The target is a DUF3617 family protein from Erythrobacteraceae, and the sequence used here may be just one domain of it.

Target sequence: MLAALLTLIAAQFDPGAPLTGQFDGTCLYPETLRERAEGDNLVTCNRVTVDDKGIVFASRSWGVRMRFSGTFEGDRMTVTSIAGRNGEQVEARGTCQIYYANEEVSTIACTAIAHGRAHLANFVVSRL

The starting binder is a helical miniprotein of 64 residues: MDEFEKLFDFIENSSKEDLEKAYPKIEAKLGEKREKSKDSGYAAEVNGLIASVNFFILKKLASN

Predicted complex (target, then binder):
Amino acid sequence: MLAALLTLIAAQFDPGAPLTGQFDGTCLYPETLRERAEGDNLVTCNRVTVDDKGIVFASRSWGVRMRFSGTFEGDRMTVTSIAGRNGEQVEARGTCQIYYANEEVSTIACTAIAHGRAHLANFVVSRL
Amino acid sequence: MDEFEKLFDFIENSSKEDLEKAYPKIEAKLGEKREKSKDSGYAAEVNGLIASVNFFILKKLASN
Repeated sequence: MLAALLTLIAAQFDPGAPLTGQFDGTCLYPETLRERAEGDNLVTCNRVTVDDKGIVFASRSWGVRMRFSGTFEGDRMTVTSIAGRNGEQVEARGTCQIYYANEEVSTIACTAIAHGRAHLANFVVSRL
Repeated sequence: MDEFEKLFDFIENSSKEDLEKAYPKIEAKLGEKREKSKDSGYAAEVNGLIASVNFFILKKLASN
């Protein structure tokens, strides 16, 4: 009974681990990547939300662009599914990585393959 | 930056088997670049290039 109670308390007070939060910024892509990325989906975004089950890349104006879902191990998430704007989840394989600079989130990048399509989301945090 | 262009070319032109054999060395090289840049003004640019390399590796290895 005590263990169950402590679990409920921890769930209610789940501290925002460095991996949980909402970030403003922009999805950006190096020129050499854009030149080589024929037919690939380079996700457009200006907001990212991270929780313990996934990473959502969104537009503040138009909502969710892509959700990458999977299992975290530290700052890395193994992707098992993705969902686009329609919210329909499809099986996928890939990886997300959260990068830090000066102990703060700096870049959030996800890659995944689903149904032969490749998706990249590379988000750079803005701290203006 | 020249090193990232070489990596992109290698991944694009290599066979699946050659890429699999080279993967541990590529991962080590990317790790070195990430560590060297993490507290610099170039961290976001380097992270974007690393993500790009991983993206093209994923595409190559997932192809049939």

The site has a helical side, with target Thr32, Leu33 and Arg36 flanked by the loop residues Pro30 and Asp40, and a set of strands that includes target Tyr99, Thr107, Thr111, Ile113 and Leu120. At the start, acidic side chains on the binder's first helix pair with target Arg36, its second helix reaches target Tyr99, and its third spans both parts of the site.

All structures here are computed rather than measured, and every verdict on binding is a prediction drawn from the modelled interface. Each variant is made from the running best and compared with it.

Problem: What does R34L, in the binder's second helix, do to the starting design?

Solution: Computed binding stays about level, and the starting design remains the running best. Leucine lies against target Tyr99 just as arginine did, which suggests that this contact does not need a positive charge.

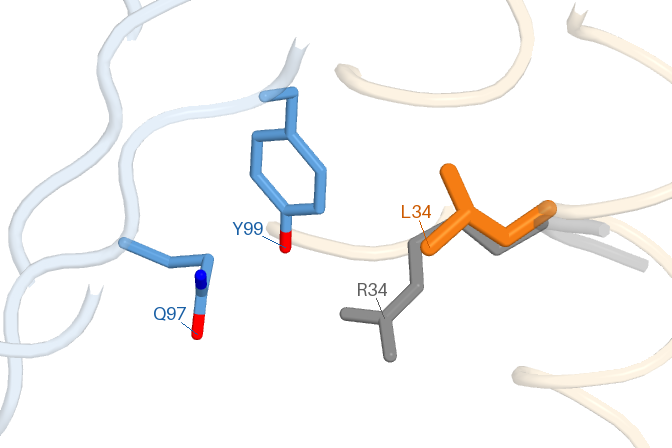
The edit R34L beside target Gln97 and Tyr99, with the old side chain in gray, the new one in orange and target residues in blue. Throughout, dashed lines are the polar contacts of just the one model drawn; the text goes by what most predictions agree on, which may be fewer bonds.

Problem: How does a variant fare with D39K in a binder loop and A62S in the third helix?

Solution: Computed binding goes up, and both edits enter the running best. Binder Asp39 grazed target Asn102, whereas Lys39 has no lasting contact. Binder Ser62 rests on target Ile113, which alanine only brushed. Elsewhere, binder Asn47 gains a hydrogen bond to target Thr107 and binder Phe55 reaches target Leu33, while binder Phe56 leaves target Ala37. Neither edit can be credited alone.

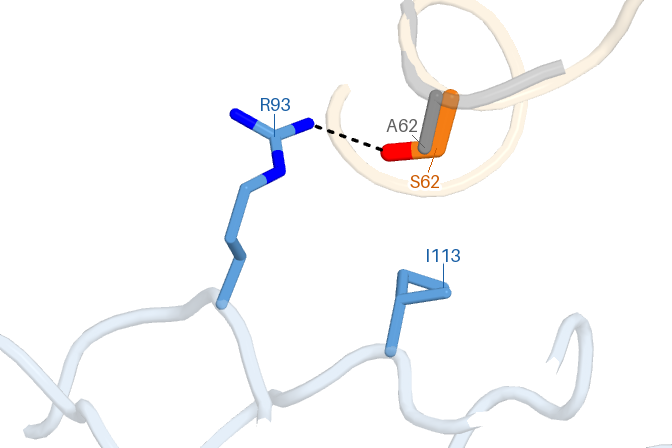
The edit A62S with target Arg93 and Ile113.

Problem: What follows from F56L, in the third helix?

Solution: The predicted effect is positive, and this variant becomes the running best. Phenylalanine touched target Leu33 and Arg36, and leucine keeps only Leu33. Binder Glu12 now lies against target Arg36, although binder Glu5 loses its salt bridge to it. A smaller hydrophobic side chain may suit Leu33 while leaving the arginine room to settle.

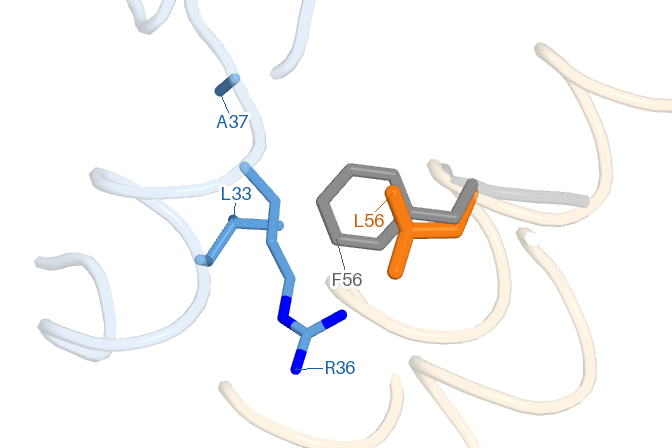
The edit F56L near target Leu33, Arg36 and Ala37.

Problem: A44P puts a proline early in the third helix. What is the result?

Solution: By the model, the variant is less likely to bind, so it is set aside. Alanine skimmed target Ser106, Thr107 and Val124, while proline settles on Val124 alone. Binder Arg34 and Ile50 gain contacts with target Gln97 and Tyr99, respectively, but hydrogen bonds vanish from binder Asn47 to target Thr107 and from binder Ser62 to target Arg93. Proline's rigid backbone may shift how the helix sits.

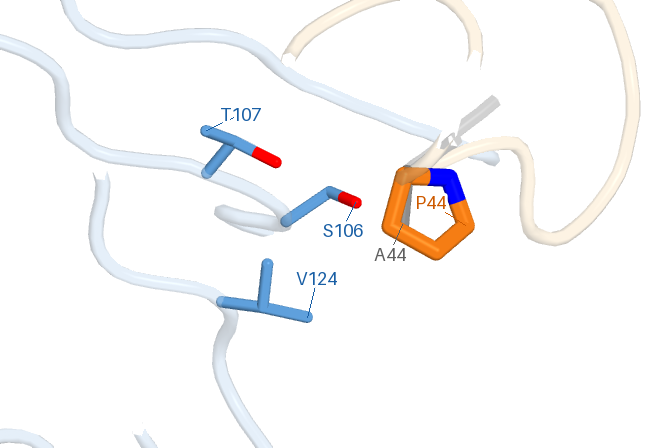
The edit A44P with target Ser106, Thr107 and Val124.

Problem: How does the design respond to N54K, in the third helix?

Solution: The predicted effect is neutral, and the edit is not kept. Asparagine and lysine both only graze target Tyr99, so the added length and charge seem to find little use.

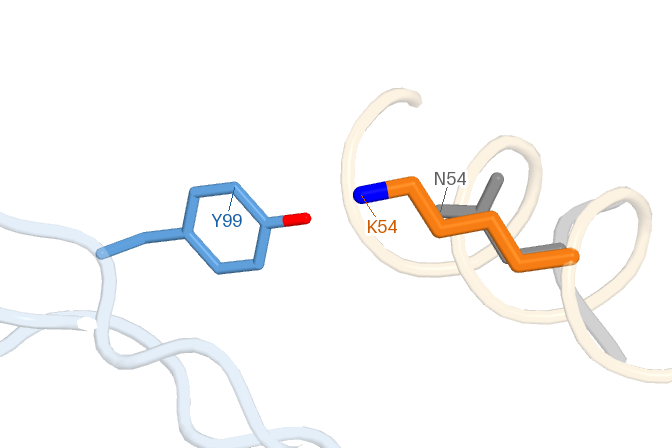
The edit N54K next to target Tyr99.

Problem: N47F replaces a polar side chain in the third helix with an aromatic one. What happens?

Solution: Computed binding goes up sharply, giving a new running best. Asparagine touched target Tyr99 and Thr107 and hydrogen-bonded to the latter. Phenylalanine gives up that bond but covers target Tyr99, Tyr100, Ser106 and Thr107, and its broad ring probably buries more of the strand surface. Binder Lys38 also gains a backbone-to-backbone hydrogen bond with target Asn102, and binder Arg34 and Ile50 settle against target Gln97 and Tyr99, respectively. The bond from binder Ser62 to target Arg93 is lost.

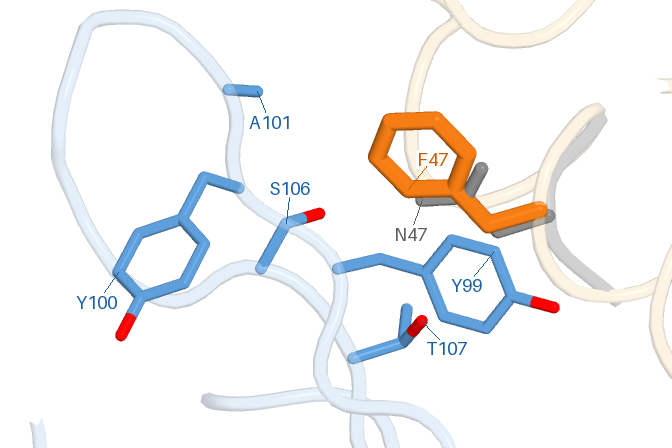
The edit N47F among target Tyr99, Tyr100, Ala101, Ser106 and Thr107.

Problem: What comes of pairing R34Q in the second helix with N54K in the third?

Solution: The variant is about as likely to bind, by the model, and the running best stands. Glutamine keeps arginine's contact with target Tyr99 but loses target Gln97, while binder Lys54 forms a hydrogen bond to Tyr99. These changes may cancel, or each may matter little.

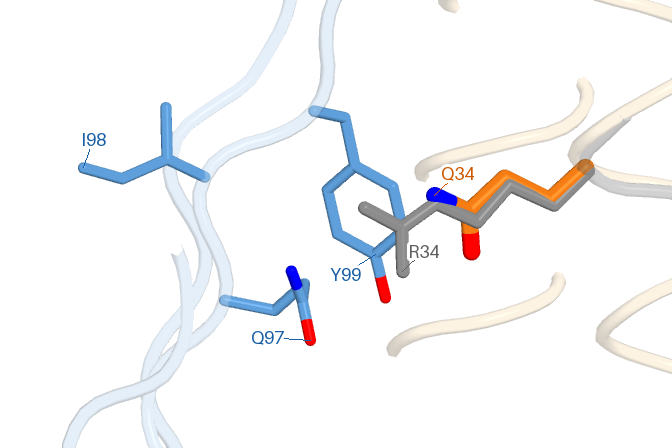
The edit R34Q with target Gln97, Ile98 and Tyr99.

Problem: Suppose R34Q comes instead with D2E, in the first helix. What is predicted?

Solution: Computed binding hardly moves, and neither edit is carried forward. Binder position 2 has no persistent contact with either acid. Binder Gln34 again holds target Tyr99 without Gln97, suggesting that the Gln97 contact is dispensable.

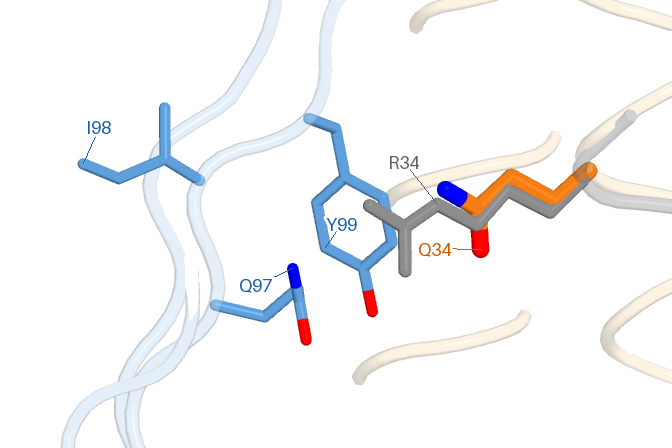
Target Gln97, Ile98 and Tyr99 around the edit R34Q.

Problem: What does A44P do now that the binder carries Phe47?

Solution: The predicted effect is negative, and alanine stays. Proline again trades light contact with target Ser106, Thr107 and Val124 for closer contact with Val124. No other contacts change this time, so the hydrogen bonds lost earlier are unlikely to be the whole explanation. A backbone cost would fit both cases.

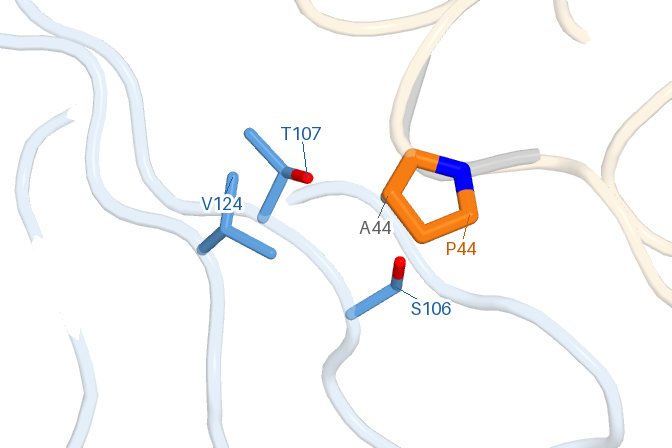
The edit A44P facing target Ser106, Thr107 and Val124.

Problem: How do A44P and N54K, both in the third helix, behave together?

Solution: Computed binding goes down, and the pair is dropped. Binder Pro44 sits on target Val124 as before, and binder Lys54 only skims target Gln97 and Tyr99. Proline is the likely cause, since it gave the same outcome alone on this running best.

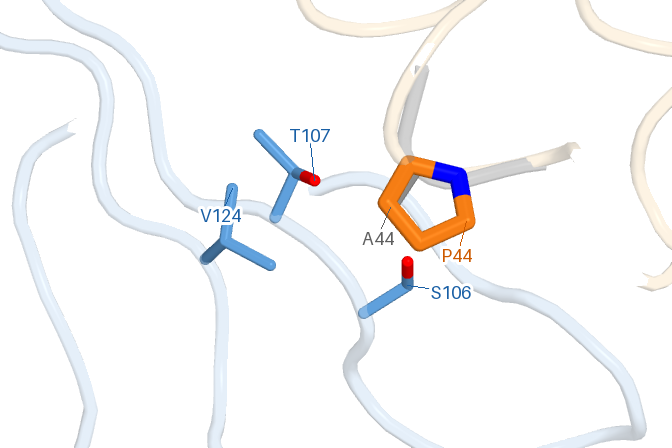
Target Ser106, Thr107 and Val124 beside the edit A44P.

Problem: What is the effect of L49Y, in the third helix?

Solution: The model finds little difference in binding, so leucine is retained. Either side chain lies against target Pro30, and binder Phe8 gains a contact with target Leu33 in the variant. Aromatic rings often stack well on proline, but leucine appears sufficient here.

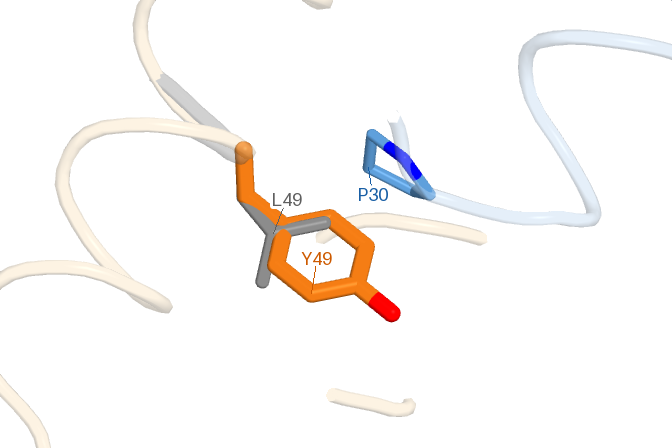
The edit L49Y next to target Pro30.

Problem: A variant combines A44S and S52M in the third helix. How does it compare?

Solution: It is less likely to bind, by the model, and is not kept. Binder Ser44 makes the same glancing contacts as alanine. Binder Ser52 touched target Leu33, and methionine extends to target Pro30 as well, while binder Leu49 loses Pro30 and binder Leu56 loses Leu33. Methionine may be crowding out its neighbours, though neither edit is tested alone.

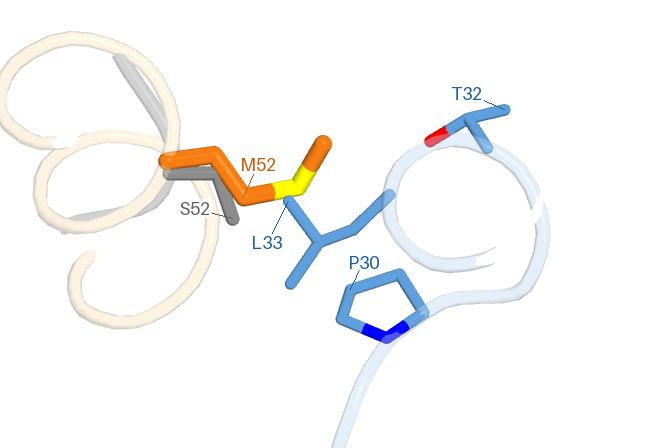
The edit S52M with target Pro30, Thr32 and Leu33.

Problem: What does N54K do by itself on the binder that carries Phe47?

Solution: Computed binding holds steady, and the running best is unchanged. Asparagine brushed target Tyr99, and lysine brushes both Gln97 and Tyr99. The position seems peripheral, at least for these two polar side chains.

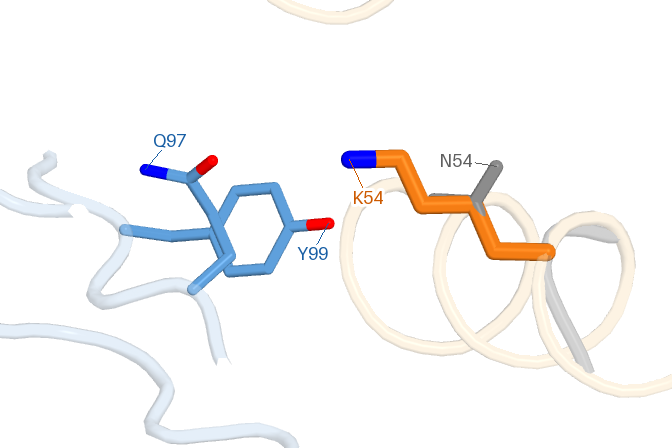
The edit N54K near target Gln97 and Tyr99.

Problem: K59L places a leucine late in the third helix. What follows?

Solution: The predicted effect is strongly negative, so lysine stays. It formed a salt bridge with target Asp40, hydrogen-bonded to the backbone of target Arg36, and lay against target Asp40 and Ala118. Leucine keeps only Ala118. Binder Phe55 gains target Asn41 but loses Asp40 and Thr111, and binder Ile50 leaves target Tyr99. The charged tip of lysine probably anchors this end of the helix in a way that a hydrocarbon cannot.

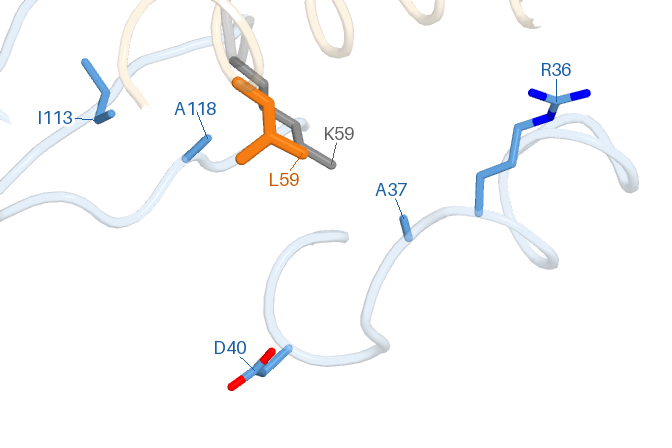
The edit K59L among target Arg36, Ala37, Asp40, Ile113 and Ala118.

Problem: How does I50F, in the third helix, turn out?

Solution: Computed binding goes down steeply, and the edit is discarded. Both side chains rest on target Tyr99. Binder Ala44 moves onto target Val124, while binder Lys38 loses its backbone bond with target Asn102. The ring may wedge the surfaces apart, although the contacts alone do not account for so large a drop.

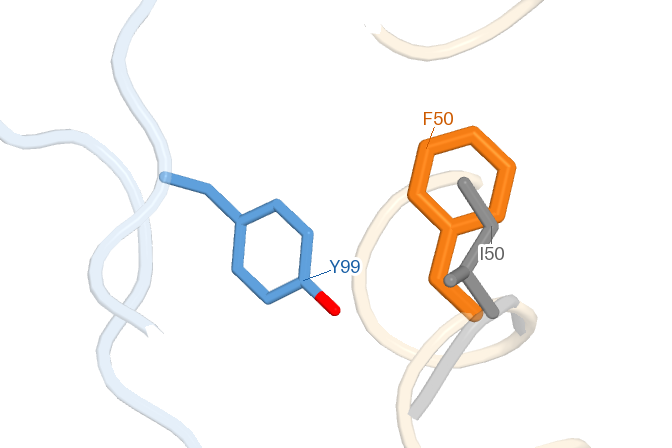
The edit I50F beside target Tyr99.

Problem: What happens with A51L, in the middle of the third helix?

Solution: By the model, this variant is far less likely to bind, and alanine is kept. Its methyl group sat just within reach of target Tyr99, Ala109, Leu120 and Asn122. With leucine, the binder cannot be placed reliably, so there are no new contacts to read. The space probably admits only a small side chain.

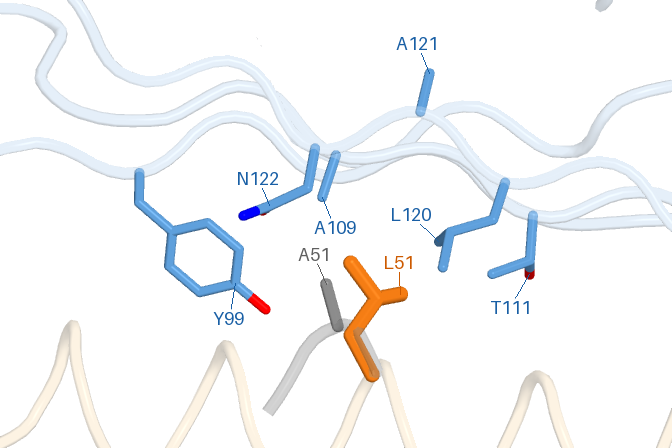
The edit A51L with target Tyr99, Ala109, Thr111, Leu120, Ala121 and Asn122.

Problem: What does the model make of F55T, a turn further along that helix?

Solution: The predicted effect is large and negative, leaving the running best as it was. Phenylalanine joined both parts of the site, touching target Leu33 and Asp40 on one side and Thr111, Ala118, His119 and Leu120 on the other. The threonine variant yields no trustworthy arrangement of the complex. A short polar side chain presumably cannot fill the space left by the ring.

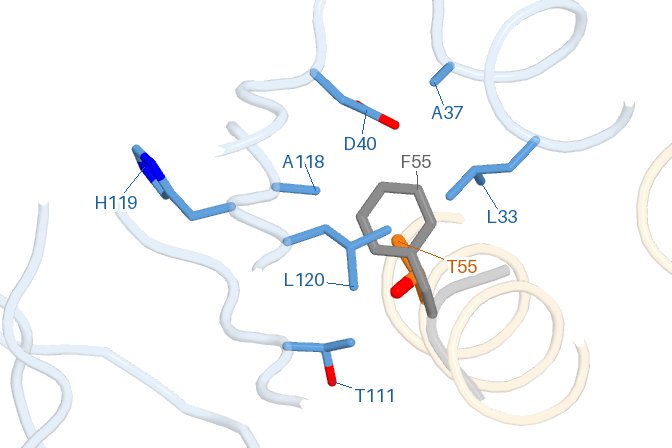
The edit F55T amid target Leu33, Ala37, Asp40, Thr111, Ala118, His119 and Leu120.

Problem: How does K38I, in the second helix, affect the design?

Solution: Computed binding is about the same, and the edit is not adopted. The backbone hydrogen bond to target Asn102 gives way to faint contacts with target Tyr100 and Asn102. Binder Arg34 also loses target Gln97, and binder Ile50 loses target Tyr99. None of these contacts seems essential, so the loss of that same bond is unlikely to explain I50F by itself.

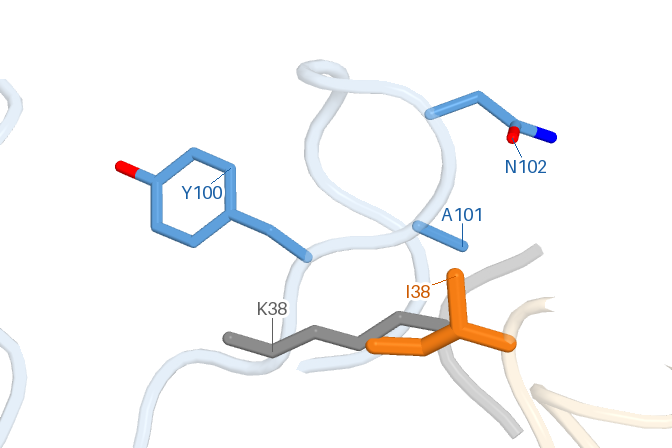
The edit K38I near target Tyr100, Ala101 and Asn102.

Problem: What results from I50R, in the third helix?

Solution: The variant is much less likely to bind, by the model, and isoleucine remains. Arginine still lies against target Tyr99, but its surroundings shift. Binder Phe47 loses target Tyr100, binder Arg34 loses target Gln97, and binder Lys38 loses its bond to target Asn102. Binder Ala44, Ala51 and Phe55 gain target Val124, Asn122 and Ala37, respectively. Taken with I50F, this suggests that larger side chains here disturb the seating of the helix, whether charged or not.

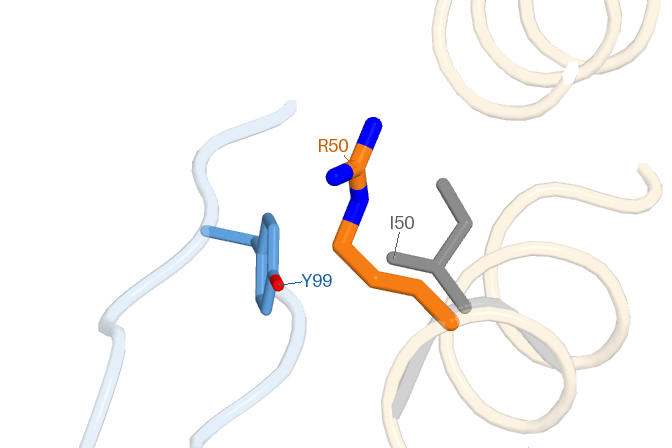
The edit I50R next to target Tyr99.

The best design overall is the variant that introduced N47F, which also carries D39K, F56L and A62S. Its computed binding is far above that of the start, and its interface is predicted with confidence.

Final sequence: MDEFEKLFDFIENSSKEDLEKAYPKIEAKLGEKREKSKKSGYAAEVFGLIASVNFLILKKLSSN

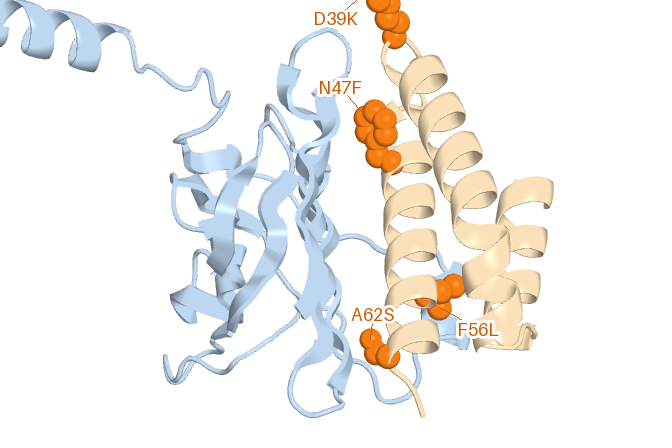
The whole final complex, with the target in pale blue, the binder in pale orange and the side chains that differ from the start as orange spheres.

Against this target, the predictions favor an interface carried mainly by the binder's third helix. They favor an aromatic ring at binder position 47, spread over target Tyr99, Tyr100, Ser106 and Thr107, and another at position 55, linking target Leu33 to the strands around Leu120. At binder position 59 they favor lysine, which pairs with target Asp40 and bonds to the backbone of target Arg36.

Between these anchors, the model prefers modest side chains on the binder: alanine at 51, isoleucine at 50, and leucine over phenylalanine at 56. Binder Lys39 and Ser62 are supported only as a pair. Binder Phe8, Asp9 and Glu12 surround target Arg36, and binder Leu58 covers target Thr111 through Ile113, but no variant tests them. The edits tried at binder positions 2, 34, 38, 49 and 54 make little predicted difference.

The predictions argue against proline at binder position 44, extra bulk at 50 or 51, a small polar residue at 55 and a hydrophobic replacement at 59. With less certainty, they also disfavor a long side chain at 52, where it may displace its neighbours from the target.